Our target is a RelE/ParE family toxin from an archaeal type II toxin-antitoxin system: MTRYRVLLSQTAVSQLSLLDSKQKKRIKDALMSLDDDPFRRRSGSDIKKLVTPDEPSLYRLRSGDYRAIYFVVNHEVKVTEIIHRSKGYKWLE

Our starting binder is a nanobody: QLQLVESGGGLVQAGGSMRLSCAASRNYNVNFRGWHRQAPGKQRELVAKIFSEFTGFADSVKGRFTISRDNTKNTVYLQMNSLKVEDTAVYYCAALNLENFKTYWGQGTQVTVSS

We number residues sequentially along each chain, without an antibody scheme. Every structure and binding outcome here was computed rather than measured.

Let's begin with the site. The binder's CDR2 lay against the target's strands, with Phe51 on target Leu58 and Phe71, and Phe54 on target Ser9, Phe71, Lys78 and Thr80. From CDR3, Phe101 reached target Leu50, Thr52, Leu58 and Trp91, while Asn31 of CDR1 hydrogen-bonded to target Glu81. This design was our first incumbent, meaning the best so far.

## Trial 1: CDR2

Ser52His + Phe54Tyr was predicted to impair binding. Binder Ser52 and Phe54 had both rested on target Thr80, and the variant could not be placed reliably. Two larger side chains may have crowded that strand, though we cannot blame either alone.

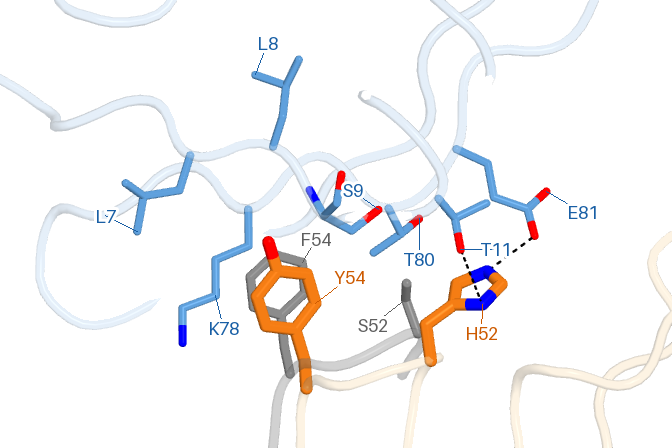
Ser52His + Phe54Tyr, with old side chains in gray and new in orange, near target Ser9, Lys78 and Thr80 in blue. Here and below, any dashes link polar atoms that lie close in one sampled model; the text goes by what most predictions agree on, which may be fewer bonds.

## Trial 2: CDR1 and CDR3

Asn31Leu + Phe101Tyr gave a better predicted binder and became the incumbent. Binder Leu31 traded the hydrogen bond to target Glu81 for packing against that residue and Ile69. Binder Tyr101 kept target Leu50 but exchanged its other partners for Arg60. The nanobody shifted, bringing its Asn29 to target Ser86 and Gly88. Leucine plausibly suited the nonpolar Ile69, and tyrosine the more polar surroundings of an arginine, but the credit belongs to the pair.

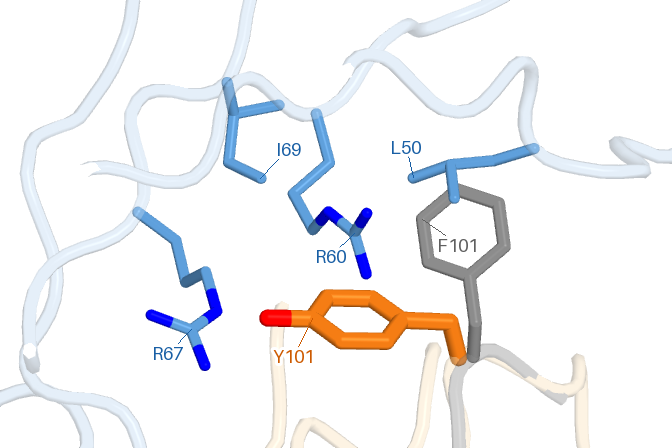
Phe101Tyr near target Leu50, Arg60 and Ile69, with the old binder laid onto the new pose.

## Trial 3: CDR1 and CDR2

With Arg33Asn + Phe54Gln, the modelled interaction got much weaker. Binder Arg33 had formed a salt bridge with target Asp54, and binder Phe54 had leaned on target Phe71. No dependable pose emerged, so we can only infer that removing both a charge and an aromatic ring was costly.

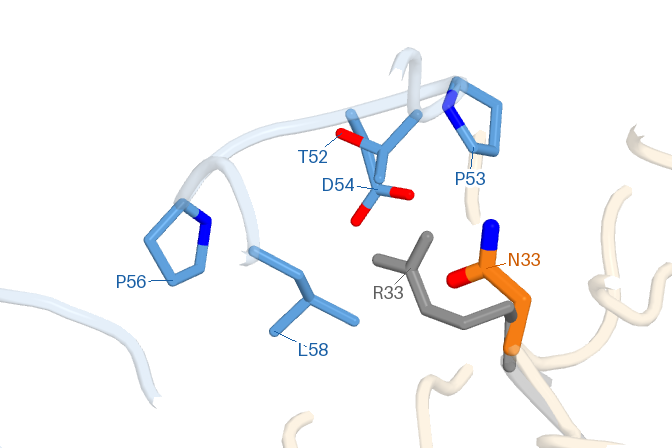
Arg33Asn near target Thr52, Asp54 and Leu58, with the variant laid onto the earlier pose.

## Trial 4: CDR2 and CDR3

Ser52Pro + Leu96Asp was predicted to be strongly deleterious. Binder Ser52 had hydrogen-bonded to target Thr11 and the Thr80 backbone, while binder Leu96 touched target Leu50. The new contacts were uncertain. Proline cannot donate hydrogen bonds and aspartate is a poor neighbour for leucine, so either could have contributed.

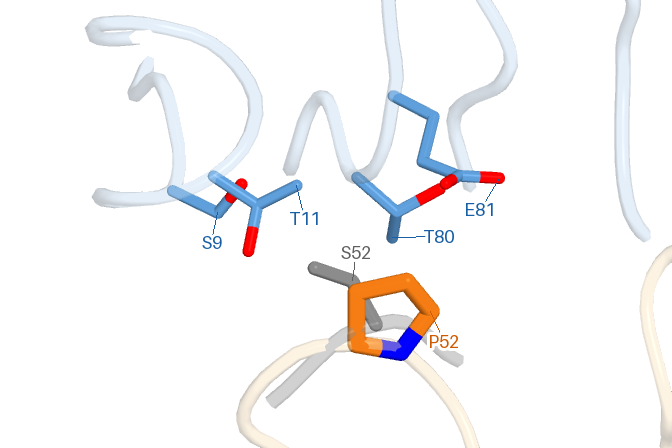
Ser52Pro beside target Ser9, Thr11, Thr80 and Glu81.

## Trial 5: CDR2

The Glu53Tyr + Phe54His variant was predicted to bind more weakly. Binder Glu53 had hydrogen-bonded to the backbone of target Gln10 and Thr11, and to the Thr11 side chain. Tyrosine may have disrupted those bonds, and histidine offered target Phe71 a less hydrophobic partner, but without a trustworthy pose this remains conjecture.

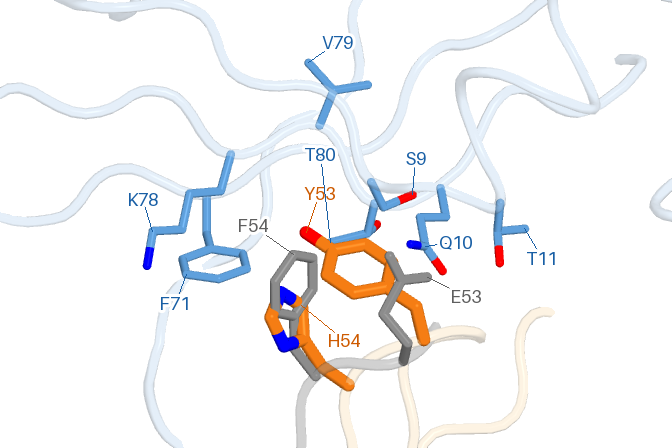
Glu53Tyr + Phe54His near target Gln10, Thr11 and Phe71.

## Trial 6: CDR1 and CDR2

Arg33Ile + Ser52Lys was predicted to be neutral and was not kept. Binder position 33 lost its salt bridge to target Asp54 and found no lasting partner. Binder Lys52 gave up serine's hydrogen bonds but formed a salt bridge with target Glu81 as the pose moved. Gains and losses may have cancelled.

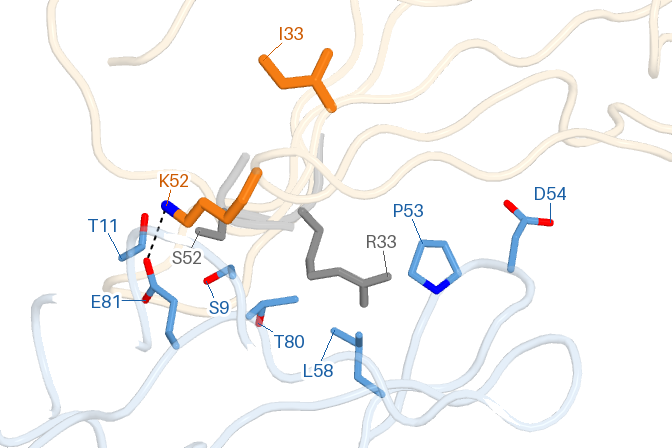
Arg33Ile + Ser52Lys with target Asp54, Thr80 and Glu81.

## Trial 7: CDR1 and CDR3

Asn29Tyr + Thr103Ile left predicted binding about the same, so the incumbent stayed. Binder Tyr29 hydrogen-bonded to target Glu81 and lay against Ile83, Gly88 and Tyr89, while binder Ile103 met target Thr52 and Pro53. That packing perhaps only repaid the loss of hydrogen bonds to the target backbone at Ser86 and Val51.

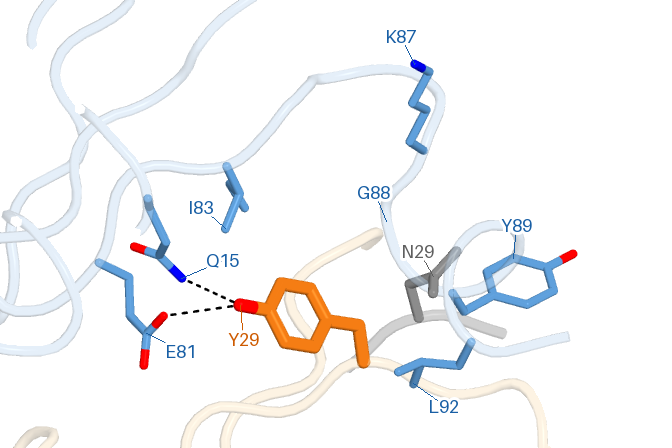
Asn29Tyr among target Glu81, Ile83, Gly88 and Tyr89.

## Trial 8: CDR1 and CDR3

Asn29Phe + Asn100Leu made a poorer predicted binder. Binder Asn100 had only grazed target Lys48, whereas binder Asn29 had hydrogen-bonded to the target's Ser86 backbone. Unlike tyrosine, phenylalanine has no hydroxyl to make a replacement bond. That may have mattered, but the pose was too uncertain to tell.

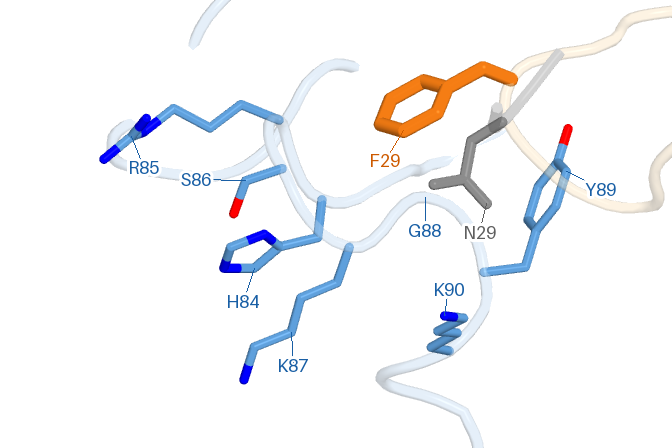
Asn29Phe beside target Ser86, Gly88 and Tyr89.

## Trial 9: CDR2

Phe51Leu was predicted to improve binding and was carried forward. Binder Leu51 touched the same target residues as before, Pro56, Leu58 and Phe71, so its own partners don't explain the gain. However, the nanobody shifted, and its Arg33 gained hydrogen bonds to the target backbone at Asp54 and Glu55, although its Asn29 let go of target Ser86 and Gly88. The smaller hydrophobic side chain may have allowed a better seating.

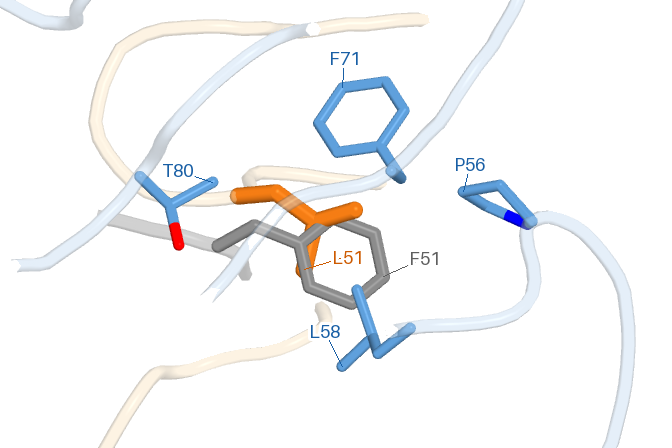
Phe51Leu against target Pro56, Leu58 and Phe71.

## Trial 10: CDR3

Leu96Ile + Glu99Asp had little predicted effect and was set aside. Binder position 96 merely brushed the target with either side chain, and the shorter Asp99 lost glutamate's packing on target Gly88 and Tyr89. Neither contact seemed essential, although a shift in pose complicated the comparison.

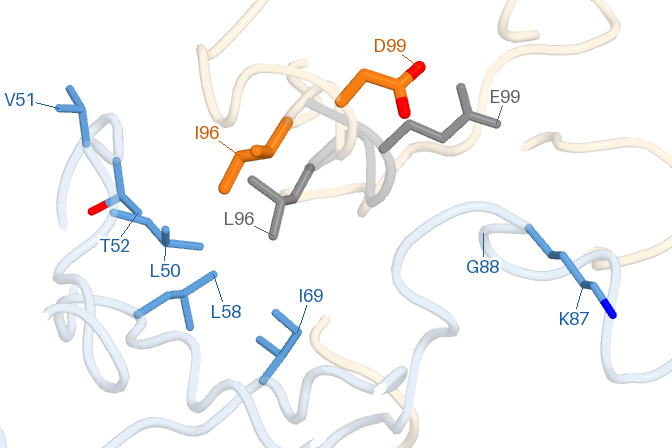
Leu96Ile + Glu99Asp near target Leu50, Leu58 and Gly88.

## Trial 11: CDR2

Gly56Tyr was predicted to be deleterious. Neither residue at this binder position held a stable contact with the target, so there is no direct explanation. Contacts rearranged elsewhere, with binder Leu31 leaving target Thr80, and perhaps the loop needed glycine's backbone freedom.

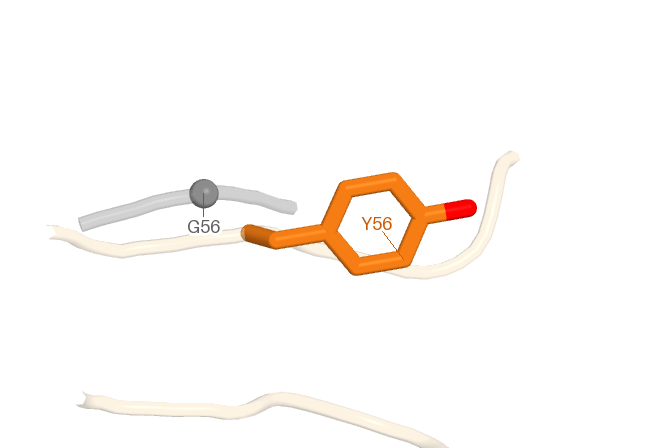
Gly56Tyr, with no target residue close enough to be drawn.

## Trial 12: CDR3

Glu99Asp alone was predicted to be neutral, leaving the incumbent in place. Binder Asp99 swapped packing on target Gly88 and Tyr89 for a salt bridge with target Arg67. A new ion pair need not be a net gain, since both charges give up some contact with water.

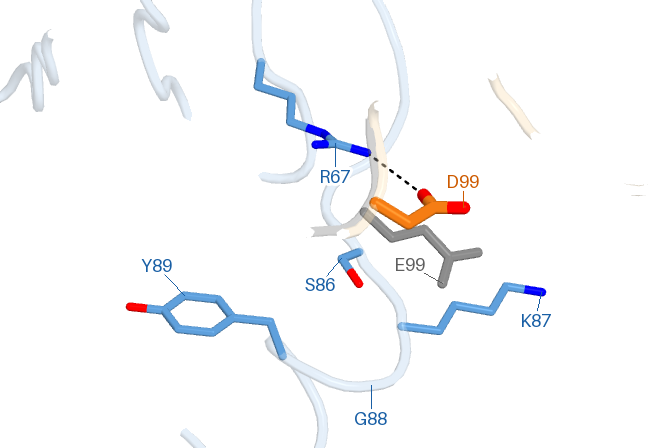
Glu99Asp with target Arg67, Gly88 and Tyr89.

## Trial 13: CDR1 and CDR3

The modelled interaction got weaker with Leu31Tyr + Leu96Tyr. Both binder tyrosines found hydrogen bonds, Tyr31 to target Glu81 and Tyr96 to the target's Val51 backbone. But the pose changed, and binder Arg33 lost its hydrogen bonds to the backbone of target Asp54, Glu55 and Pro56. The bulky rings may have displaced something more valuable than they added.

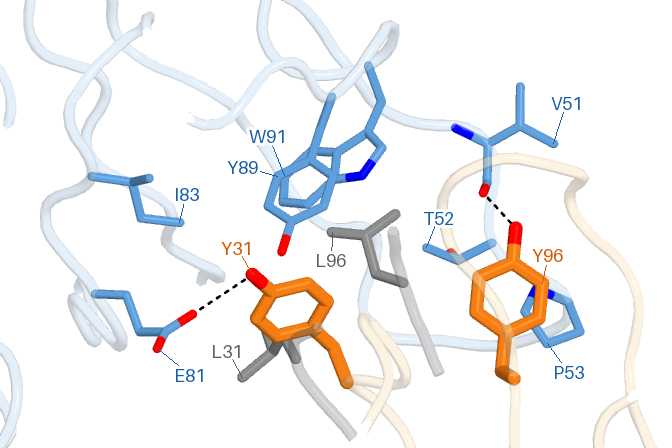
Leu31Tyr + Leu96Tyr near target Val51, Pro53, Glu81 and Trp91.

## Trial 14: CDR3

Thr103Phe made no clear difference to predicted binding and was not retained. Binder Thr103 had touched target Pro53, and the ring added Val51, Thr52 and Leu58. Losses elsewhere may have offset this, including the hydrogen bond from binder His36 to target Asp54.

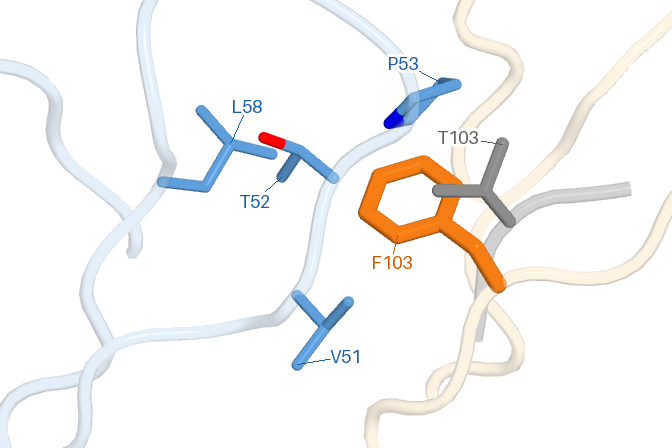
Thr103Phe against target Val51, Thr52, Pro53 and Leu58.

## Trial 15: CDR1 and CDR3

The Asn29Arg + Glu99Asp variant was predicted to bind more tightly and took over as incumbent. Binder Asn29 had scarcely reached target Ile83, but the longer arginine hydrogen-bonded to the target's His84 backbone. Binder Asp99 had no persistent partner. Because Glu99Asp alone had been neutral in the same background, Arg29 was the likely source of the gain.

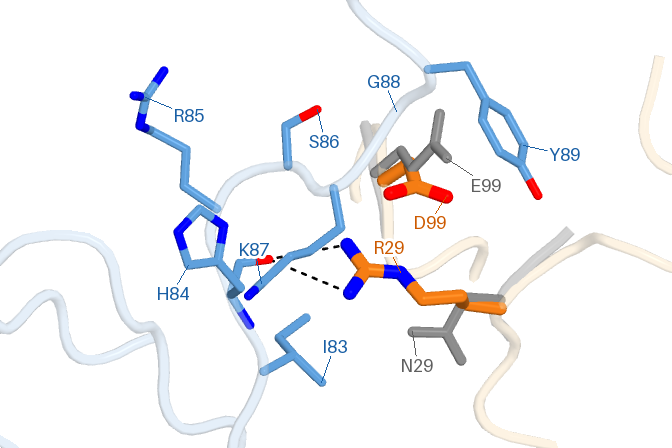
Asn29Arg + Glu99Asp beside target Ile83, His84 and Tyr89.

## Trial 16: CDR2 and CDR3

Leu51Phe + Tyr101Arg produced a far poorer predicted binder. The restored binder Phe51 missed target Leu58, and binder Arg101 abandoned tyrosine's partners, target Leu50, Arg60 and Ile69, for Trp91. In the altered pose, binder Arg29 also lost its bond to target His84. Repulsion from target Arg60 may have compounded the cost of undoing Phe51Leu.

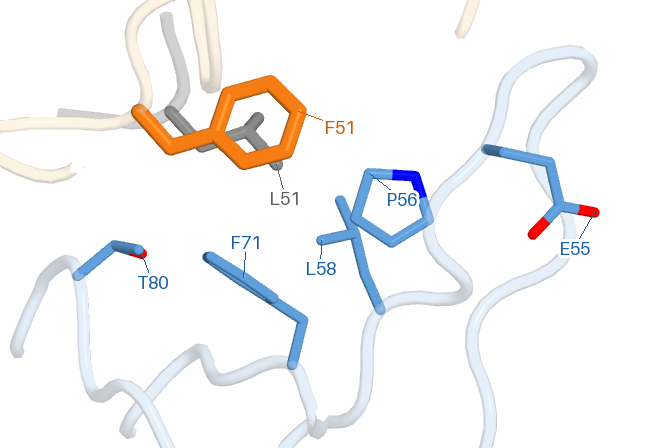
Leu51Phe near target Pro56, Leu58 and Phe71.

## Trial 17: CDR3

Thr103Phe, now on the newer incumbent, was again predicted to be neutral and was dropped. The ring covered the same target residues as before, and this time only the packing of binder Arg33 on target Pro53 was lost. Extra coverage of this patch apparently added little.

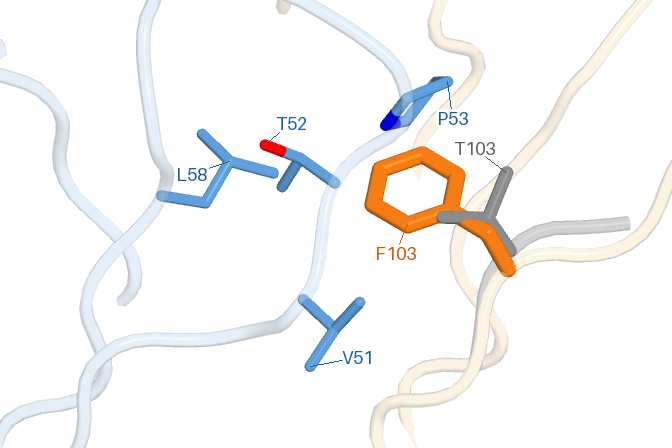
Thr103Phe beside target Val51, Thr52, Pro53 and Leu58.

## Trial 18: CDR2

Leu51His + Phe54Arg was predicted to impair binding severely. Binder His51 lost target Pro56. Binder Arg54 kept its packing only on target Phe71 and brought a positive charge close to target Lys78. Polar groups on a hydrophobic patch, together with that repulsion, probably explain the result, though we cannot separate the two mutations.

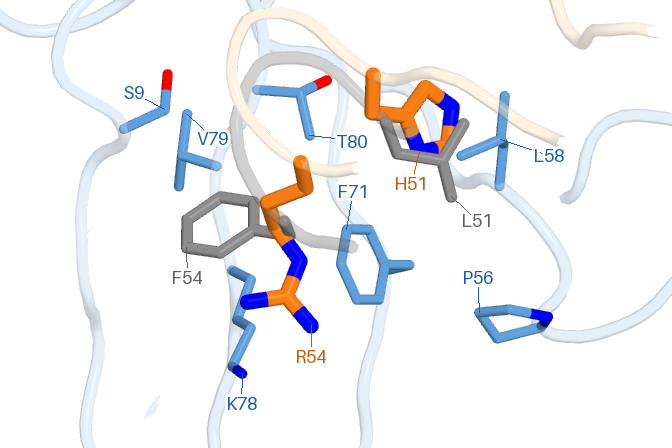
Leu51His + Phe54Arg among target Pro56, Leu58, Phe71 and Lys78.

## The overall picture

The best design came from trial 15 and carried Asn29Arg + Asn31Leu + Phe51Leu + Glu99Asp + Phe101Tyr. It was a far better predicted binder than the start, with moderate confidence in its modelled interface.

Here is its sequence: QLQLVESGGGLVQAGGSMRLSCAASRNYRVLFRGWHRQAPGKQRELVAKILSEFTGFADSVKGRFTISRDNTKNTVYLQMNSLKVEDTAVYYCAALNLDNYKTYWGQGTQVTVSS

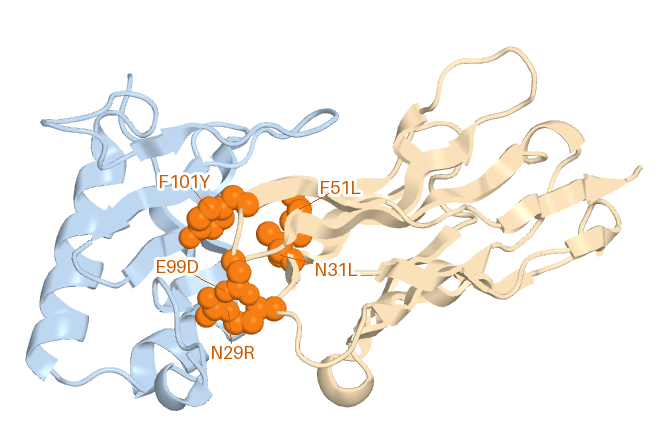
The final complex, with the target pale blue, the binder pale orange and side chains that differ from the start as orange spheres.

So what does this target want? The predictions favored hydrophobic side chains around target Leu58 and Phe71, with leucine preferred to phenylalanine at binder position 51. Every variant replacing binder Phe54 fared worse, although each carried a second mutation. Binder Leu31 and Tyr101 were favored as a pair, the first ending on target Thr80 and Glu81, the second on target Leu50, Arg60 and Ile69.

Around that core, the predictions favored polar groups that reached the target's backbone: binder Arg29 at target His84, binder Glu53 at target Gln10, and binder Arg33 along the acidic loop containing target Asp54. Binder positions 99 and 103 tolerated the changes tried.

The predictions argued against polar replacements in the hydrophobic core, positive charges beside target Lys78 or Arg60, paired tyrosines at binder positions 31 and 96, Ser52Pro + Leu96Asp, and tyrosine in place of binder Gly56. Throughout, a new contact had to be weighed against whatever the rest of the binder gave up.